This site asked a binder to cover exposed hydrophobic side chains while accommodating the acidic and hydroxyl groups scattered among them. Burying a greasy surface is generally favorable, but burying a polar group without a partner is costly. The target was an acyl carrier protein from Bacillales, and the binder was an antibody Fv. All structures and outcomes here came from computational prediction, and none was checked by experiment.

Target sequence: MSTLEAYNMAFRNGLELEDDVVLEEMKLGESTEWDSIGHMTLIAEIEDAFDVYIDSDEMTEFHSYQSGIALLQRLGVDIQS

Starting design: VH: EVKLLESGPGLVQPSQTLSLTCTVSGFSLTDYLVSWVRQPPGKGLEWIAAISSGGIKAYNSALKSRLSINRDTSKSQVFLKMNSLQTEDTAIYFCTRSFGMDPFSYWGPGTMVTVSS VL: DIQMTQSPPSLSASLGDKVTITCQASQDISDFLAWYQQKPGKAPRQLIRYASELALGTPSRFSGSGSGRDFSFSISNVASEDIASYYCLQGFPPFTFGAGTKLEIK

The predicted pose of the binder on its target:
């Protein structure tokens, strides 16, 4: 499984998404599926999938599909297809 | 028009299980997060449980072992159960709606629950 | 859990005063903080969301500011209808309220 596939799986599992949701367009607080509880679950899925720890400052930084990739890159996880 | 309405037993005895229902209208439960918040008489507000738009559940850490939240999206109802009631659980219980990171923007009128012998 | 320290616990004001209530979060919560007014016997009403944005129908004499850990809520030109308890709430589950501030008018 590629790191991109694992990242997408974390989104679909963490937010309990249907297969037809376009992940790249999702934003915290704009997408109905991405509410505050979903956010905490998504963070937990990401931490588990990539064996990283995301602190409180970093949780607020992760507000879109793209910003999550950028955060993981800073934490030493390169997201590749 | 967005509405939330709580219903419950009013008076319950210690050690029994509390069952509360929040009936909503004007929105779909699959689009919004719904929470339960309580307020003991003369005291502050305490969040106790929530269910996300996707059905993900969260609980107040101190109460988690006694709580269960569920919903029936086809009936527009959210249910709260609280086991092992004590007199300290006497409170007004409110249900509320949130969207995204904007918490508790709509509230029901609350229902009083008294736990007494 | 994120603790919210709200002060003062009570305040007494004259009509027309400006009053300020503060909340401090135990960790950075960005601008994910809301302020609520609760009149006796009523459900809370959201006045401010995202730390500084007025909720629909909130009079402009109410304001909020802050980001990160330190937040303020102010009422300019206090009126008799402002007699209430006021609460902050941080928006990261598990949700936590400040302990509240009771406003009285002399």
């Amino acid at each position: 499984m590629s790191t991109l596939e694992a990242y997408n799986m974390a989104f679909r599992n963490g937010l309990e998404l249907e297969d037809d949701v376009v992940l790249e367009e999702m934003k915290l607080g704009e997408s109905t599926e991405w509410d505050s509880i979903g956010h905490m679950t998504l963070i937990a899925e990401i931490e588990d999938a990539f064996d990283v720890y995301i602190d409180s400052d970093e949780m607020t930084e992760f507000h879109s599909y793209q910003s999550g990739i950028a955060l993981l890159q800073r934490l030493g996880v390169d997201i590749q297809s | 028009e967005v509405k939330l309405l709580e219903s419950g037993p009013g008076l319950v005895q210690p050690s029994q299980t509390l069952s509360l229902t929040c009936t909503v209208s004007g929105f779909s439960l699959t689009d919004y997060l719904v929470s339960w918040v309580r307020q003991p008489p003369g005291k502050g507000l305490e969040w106790i449980a929530a269910i996300s738009s996707g059905g993900i559940k969260a609980y107040n850490s101190a109460l988690k072992s006694r709580l269960s939240i569920n919903r029936d999206t086809s009936k527009s109802q959210v249910f709260l159960k609280m086991n092992s009631l004590q007199t300290e659980d006497t409170a007004i219980y409110f249900c509320t709606r949130s969207f995204g990171m904007d918490p508790f923007s709509y509230w029901g009128p609350g229902t009083m629950v008294t736990v007494s012998s | 859990d994120i603790q919210m320290t709200q002060s003062p616990p009570s305040l007494s004001a004259s009509l027309g005063d400006k009053v300020t209530i503060t909340c401090q979060a135990s960790q950075d919560i960005s601008d994910f903080l809301a302020w609520y007014q609760q009149k006796p016997g009523k459900a809370p009403r959201q006045l401010i969301r995202y730390a500084s944005e007025l909720a629909l129908g909130t009079p402009s004499r109410f304001s909020g500011s802050g980001s990160g850990r330190d937040f303020s809520f102010s009422i300019s030109n206090v009126a008799s209808e402002d007699i209430a308890s006021y609460y902050c709430l941080q928006g990261f589950p598990p949700f936590t309220f400040g302990a509240g501030t009771k406003l009285e008018i002399k």

Numbering runs sequentially along each chain. Binder residues carry a VH or VL label, and all others belong to the target. At the start, VH Leu33, Ser52, Ile56 and Ala58 surrounded target Ile37, while VH CDR3 reached Leu28, Thr32 and Ser36. The VL loops touched Ser36, Ile37, Met40 and Thr60. Each candidate was built on the running best and compared with it.

## Candidate 1: VL 29 and 30

With VL Ile29Asn and Ser30Phe, the modelled interaction got weaker. VL Ser30 had rested on target Thr60, whereas the phenylalanine lay against Ser56 and Met59, and VL Phe92 lost Thr60 while gaining Met40. The new asparagine only grazed Ser56. The larger ring may have displaced the loop, or the isoleucine may have supported it from within.

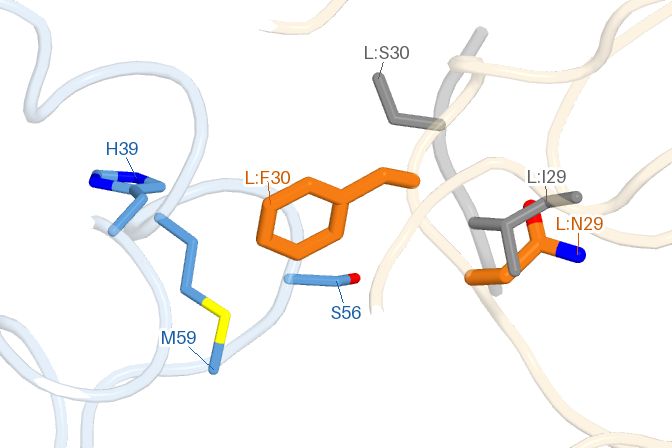
VL Ser30Phe and Ile29Asn near target His39, Ser56 and Met59, with the old binder laid onto the new pose (old side chains gray, new ones orange, target residues blue). Dashes in these pictures mark polar contacts in a single prediction; only those that persist from model to model count as bonds in the text.

## Candidate 2: VH 53 and 100

VH Ser53Pro with Gly100Ala was far less likely to bind, by the model. VH Ser53 had hydrogen-bonded to target Asp35 and the Thr32 backbone, and VH Gly100 had made a backbone-to-backbone bond with Ser36. The variant could not be placed reliably. Proline lacks both a hydroxyl and a backbone NH, and alanine restricts a turn more than glycine, so either swap could have been responsible.

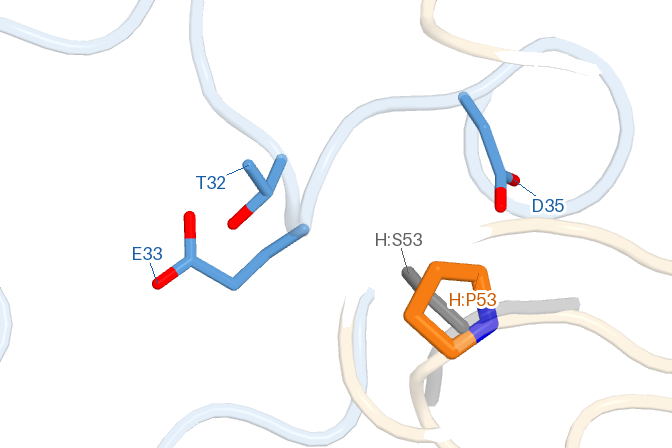
VH Ser53Pro beside target Thr32, Glu33 and Asp35, with the variant laid onto the earlier pose.

## Candidate 3: VH 100

VH Gly100Arg weakened the modelled interaction. Arginine reached target Gly29, Glu30 and Ser31 and hydrogen-bonded to Thr32 and the Glu30 backbone. However, the glycine's bond to Ser36 disappeared, as did the backbone-mediated bonds of VH Ser53. Making room for a long side chain apparently cost more than its new contacts returned.

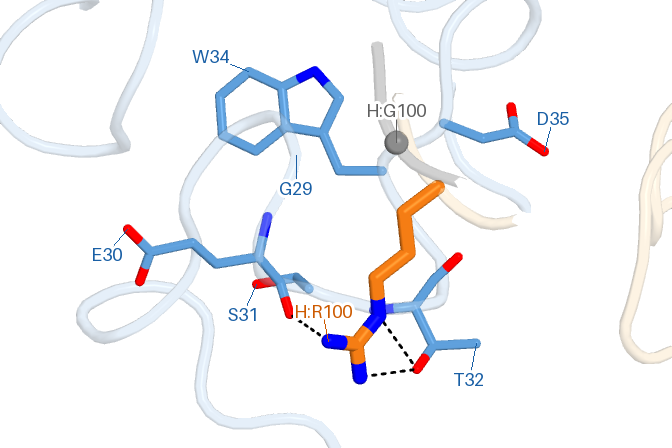
VH Gly100Arg along target residues Gly29 to Thr32, Trp34 and Asp35.

## Candidate 4: VH 54

VH Gly54Ala made binding more likely, by the model, and became the running best. Glycine had just brushed target Glu16, and alanine brushed Leu15 as well. So faint a contact explains little, though the methyl group may have steadied VH CDR2 by limiting its flexibility.

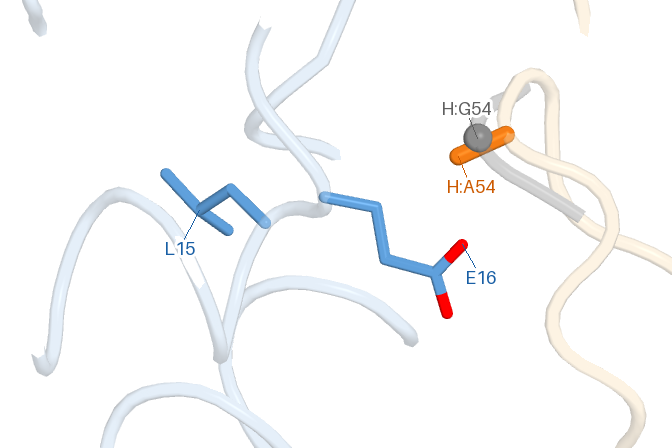
VH Gly54Ala next to target Leu15 and Glu16.

## Candidate 5: VH 33 and 54

The modelled interaction became much weaker with VH Leu33Gly and Ala54Gly. The leucine had pressed against target Ile37, and glycine left no lasting contact. VH Ala58 also lost Ile37, although VL Phe95 gained it. Undoing the previous swap presumably accounted for some of the drop, and stripping hydrophobic cover from Ile37 plausibly added to it.

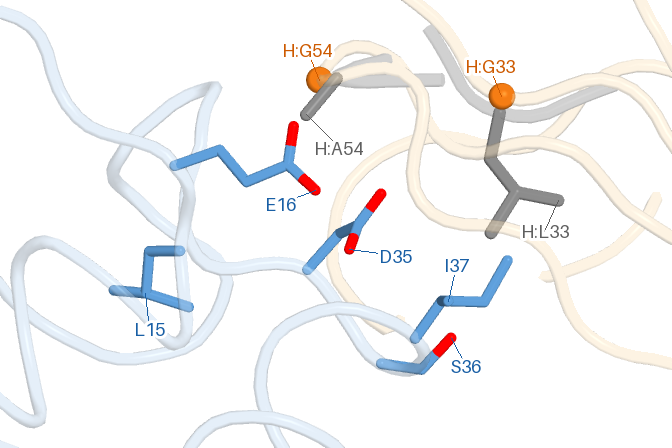
VH Leu33Gly and Ala54Gly with target Leu15, Glu16, Asp35, Ser36 and Ile37.

## Candidate 6: VL 95

VL Phe95Thr left the design less likely to bind, by the model. The ring had lain against target Ser36, while threonine kept no consistent contact. Although serine is polar, this part of the interface seemed to need a side chain large enough to reach it.

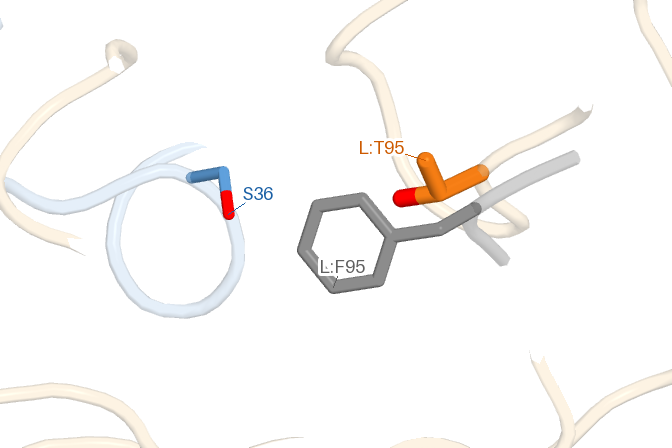
VL Phe95Thr near target Ser36.

## Candidate 7: VL 27 and 32

Together, VL Gln27Ser and Phe32Tyr strengthened the modelled interaction, and both were carried forward. Serine touched target Ser56 more lightly than glutamine had, while tyrosine settled against Leu28, which phenylalanine had only skimmed. VL Asp28 exchanged an unfavorable approach to the like-charged Asp57 for a backbone hydrogen bond with it, and VL Phe92 gained His39. Better packing and less repulsion could both have helped, but neither swap was tested alone.

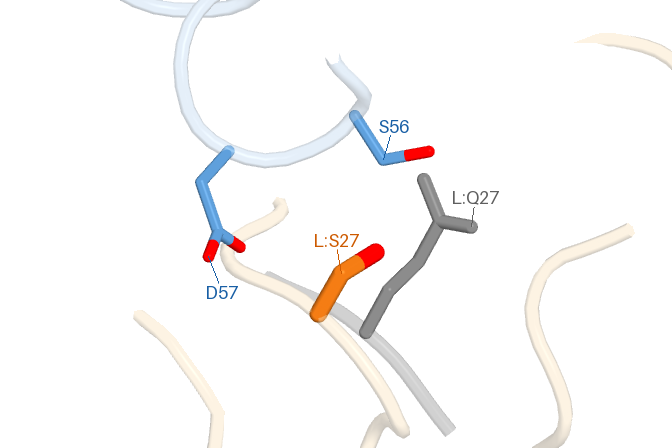
VL Gln27Ser beside target Ser56 and Asp57.

## Candidate 8: VH 56

VH Ile56Leu left the modelled interaction essentially unchanged, and isoleucine stayed. Both isomers lay against target Glu16, Ile37 and Thr41, suggesting that this spot accepted aliphatic bulk with either branching pattern.

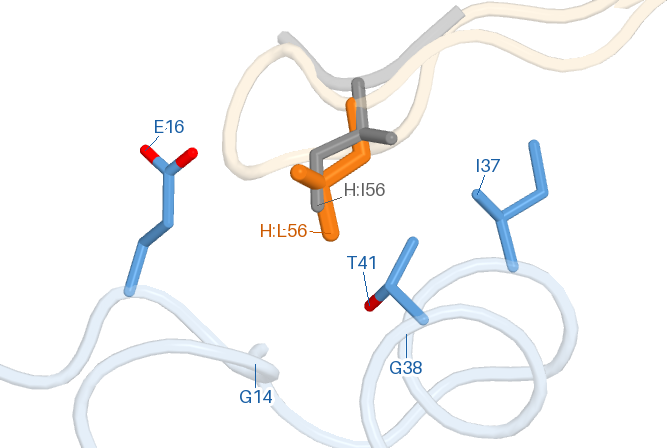
VH Ile56Leu among target Gly14, Glu16, Ile37, Gly38 and Thr41.

## Candidate 9: VH 101 and VL 27

Combining VH Met101Val with VL Ser27Gln made binding less likely, by the model. Valine kept methionine's contacts with target Leu28 and Ser36. Glutamine returned to Ser56, VL Asp28 lost its backbone bond and again faced the charge of Asp57, and VL Phe92 left His39 and Met59. This mirrored candidate 7 and hinted that VL position 27 influenced its neighbor, though the shorter valine may also have contributed.

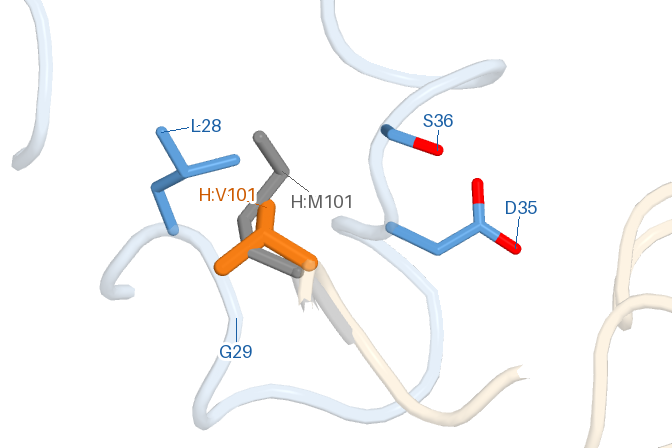
VH Met101Val with target Leu28, Gly29, Asp35 and Ser36.

## Candidate 10: VH 30 and 99

VH Thr30Asn and Phe99Thr sharply weakened the modelled interaction. VH Phe99 had covered target Ser31 and Thr32, but its replacement merely grazed Ile37. VH position 30 lost a faint touch on Thr32, and contacts with Thr41, Asp57 and Leu28 vanished elsewhere. The missing ring was the likelier cause, given its larger role, although the paired swaps left this unproven.

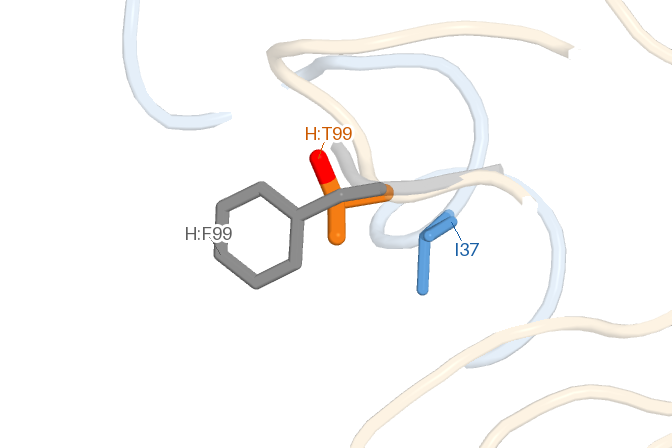
VH Phe99Thr near target Ile37, with the old binder laid onto the new pose.

## Candidate 11: VH 99 and 100

By the model, VH Phe99Thr with Gly100Pro was much less likely to bind. The old residues had supplied packing on target Ser31 and Thr32 and a backbone bond to Ser36, and the variant had no trustworthy pose to examine. Losing the ring while forcing a rigid proline next to it may have disrupted VH CDR3 as a whole.

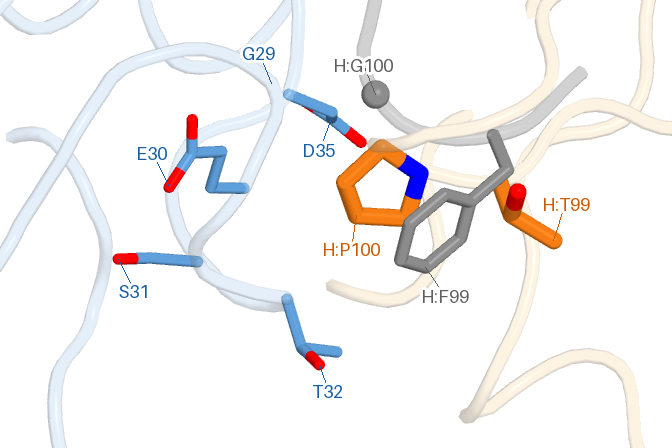
VH Gly100Pro and Phe99Thr with target Gly29, Glu30, Ser31, Thr32 and Asp35.

## Candidate 12: VL 93

VL Pro93Ala gave a stronger modelled interaction and joined the running best. Alanine touched the same target residues as proline: Ser36, Ile37 and Met40. The gains appeared nearby, where the VL Gly91 backbone bonded to Ser36 and VL Asp28 both packed against and hydrogen-bonded to Thr60. Removing the proline ring may have let the VL loops seat more closely.

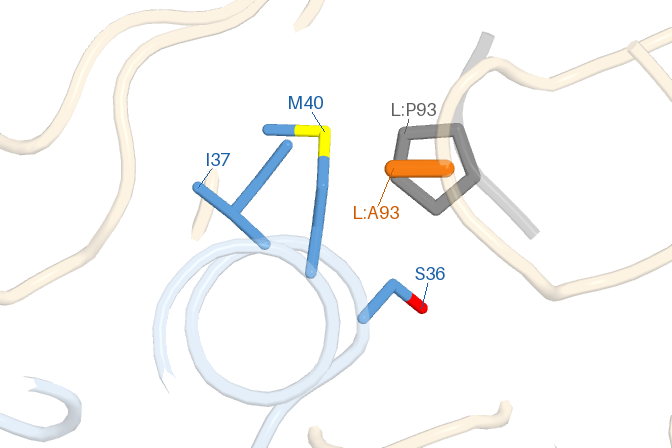
VL Pro93Ala against target Ser36, Ile37 and Met40.

## Candidate 13: VL 27

The model rated VL Ser27Lys less likely to bind. Lysine met target Ser56, as serine now did, but formed no salt bridge with nearby Asp57. Meanwhile, VL Asp28 lost its packing and hydrogen bond with Thr60. As with glutamine, a long side chain here seemed to unsettle the next residue.

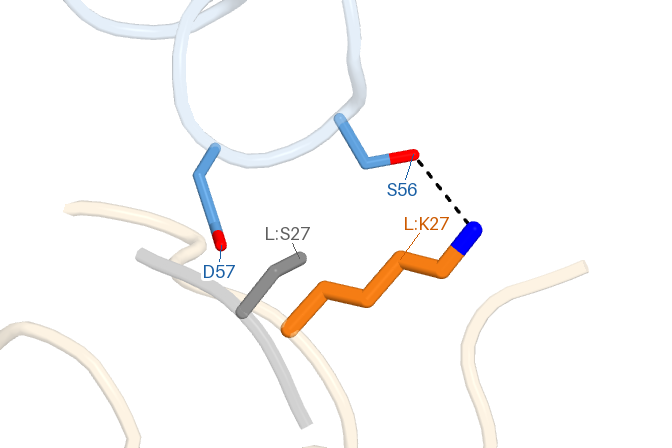
VL Ser27Lys near target Ser56 and Asp57.

## Candidate 14: VH 101

With VH Met101Ala, the modelled interaction weakened greatly. Methionine had spanned target Leu28 and Ser36, whereas alanine scarcely reached Gly29 and Ser36. VH Phe99 lost Ser31, and VL Asp28 held Thr60 only through a backbone bond. A methyl group was probably too small to fill the space beside Leu28.

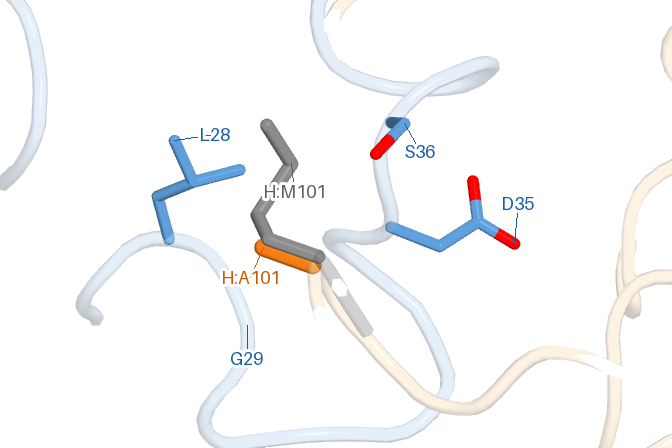
VH Met101Ala facing target Leu28, Gly29, Asp35 and Ser36.

## Candidate 15: VH 101

VH Met101Lys made the design far less likely to bind, by the model. Despite a length similar to methionine's, lysine abandoned target Leu28 and Ser36 and only brushed Gly29. The bond from VH Gly100 to Ser36 was also lost. Read alongside alanine, this suggested a need for nonpolar bulk, since a charged tip is costly to bury.

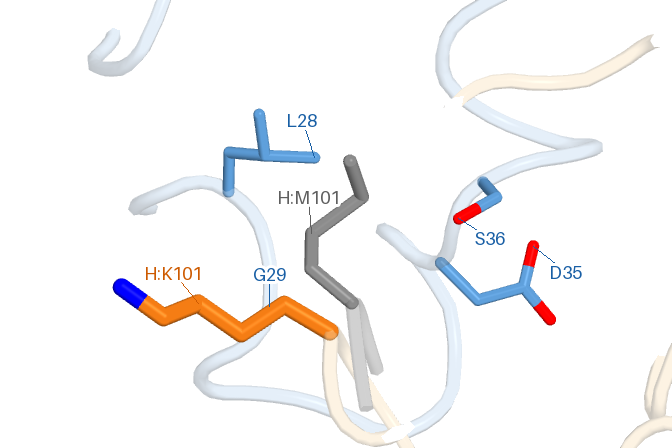
VH Met101Lys with target Leu28, Gly29, Asp35 and Ser36.

## Candidate 16: VH 99

VH Phe99Tyr made no appreciable difference to the modelled interaction and was not kept. Tyrosine retained target Thr32 but not Ser31, and its hydroxyl gained no hydrogen bond to the target. The shared aromatic ring appeared to do the useful work.

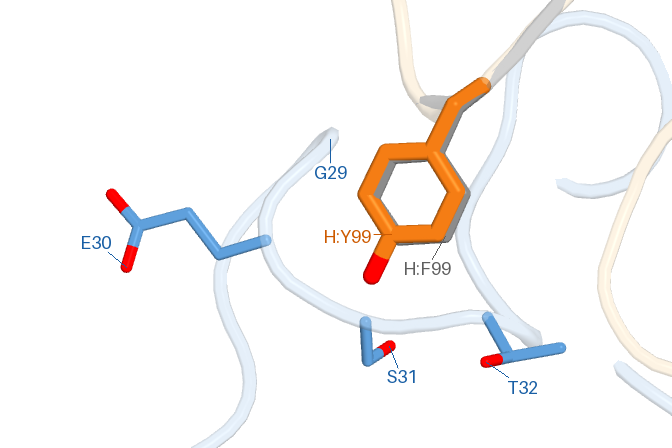
VH Phe99Tyr beside target Gly29, Glu30, Ser31 and Thr32.

## Candidate 17: VH 53

The modelled interaction was weaker with VH Ser53Arg. Serine's hydrogen bond to the target Thr32 backbone gave way to simple packing on that residue, and VH Phe99 lost Ser31. Arginine made no salt bridge with Glu33 or Asp35, so a small, well-placed hydroxyl seemed more useful than a complementary charge.

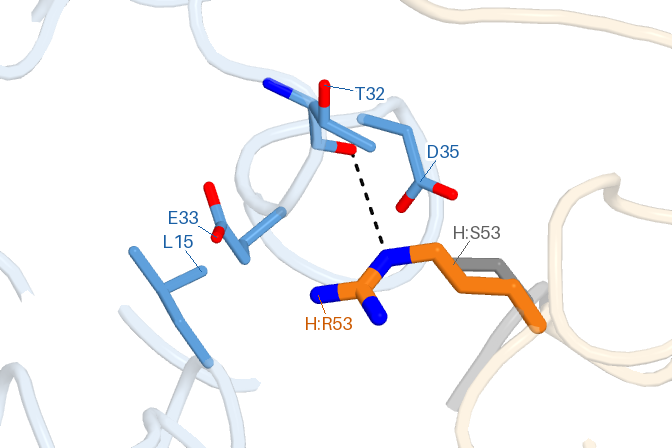
VH Ser53Arg among target Leu15, Thr32, Glu33 and Asp35.

## Candidate 18: VH 99 and VL 32

VH Phe99Trp with VL Tyr32Leu was about as likely to bind as the running best, by the model, and neither swap was retained. Tryptophan added target Glu30 to the ring's contacts with Ser31 and Thr32, while leucine barely reached Leu28, where tyrosine had packed. The bond from VH Gly100 to Ser36 also went. Gains and losses may have cancelled, or each swap may have mattered little.

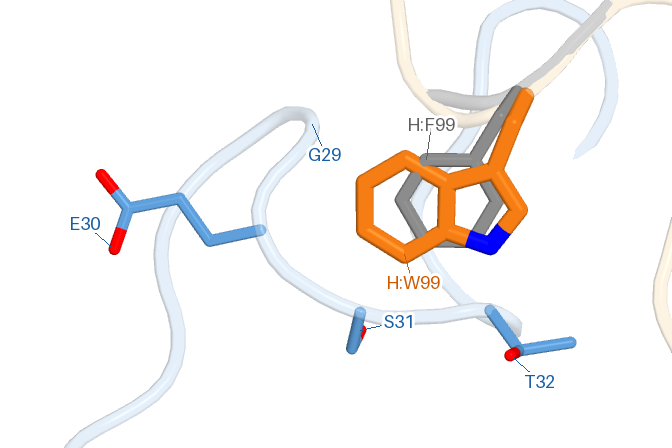
VH Phe99Trp along target Gly29, Glu30, Ser31 and Thr32.

## What the target wants

The best design overall was candidate 12, carrying VH Gly54Ala and VL Gln27Ser, Phe32Tyr and Pro93Ala. By the model, it was far more likely to bind than the start, and its interface was predicted with confidence.

Final design: VH: EVKLLESGPGLVQPSQTLSLTCTVSGFSLTDYLVSWVRQPPGKGLEWIAAISSAGIKAYNSALKSRLSINRDTSKSQVFLKMNSLQTEDTAIYFCTRSFGMDPFSYWGPGTMVTVSS VL: DIQMTQSPPSLSASLGDKVTITCQASSDISDYLAWYQQKPGKAPRQLIRYASELALGTPSRFSGSGSGRDFSFSISNVASEDIASYYCLQGFAPFTFGAGTKLEIK

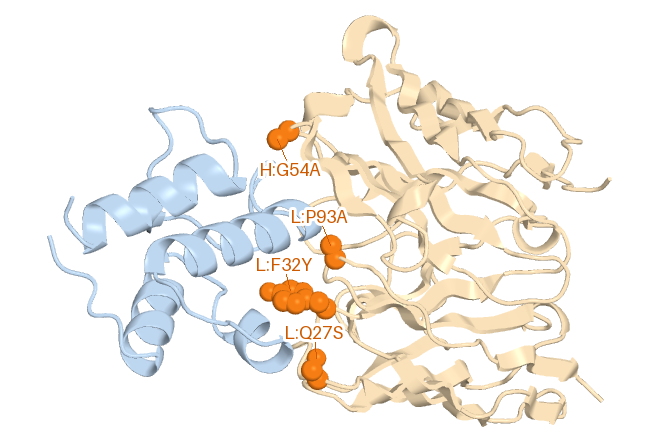
The final complex, with the target pale blue, the binder pale orange and side chains that differ from the start shown as orange spheres.

The predictions favored hydrophobic cover for target Ile37, supplied by VH Leu33 and either isoleucine or leucine at VH 56. Around Leu28 and Ser36, they favored nonpolar bulk, from VH Met101, VL Phe95 and possibly VL Tyr32. Over Thr32, an aromatic ring at VH 99 appeared important, with some latitude in which ring.

Elsewhere, small residues fared best: VH Ser53 and Gly100, which hydrogen-bonded to the target backbone, alanine at VH 54 and VL 93, and serine at VL 27. In that setting, VL Asp28 bonded to Asp57 and Thr60, VL Phe92 covered His39, Met59 and Thr60, and framework VL Arg69 formed a salt bridge with Asp57.

The predictions argued against shrinking the large hydrophobic side chains and, less conclusively, against proline at VH 53 or 100. They also discouraged adding positive charge simply because the target is acidic: at VH 53, 100 and 101 and at VL 27, arginine or lysine displaced existing contacts and weakened the modelled interaction.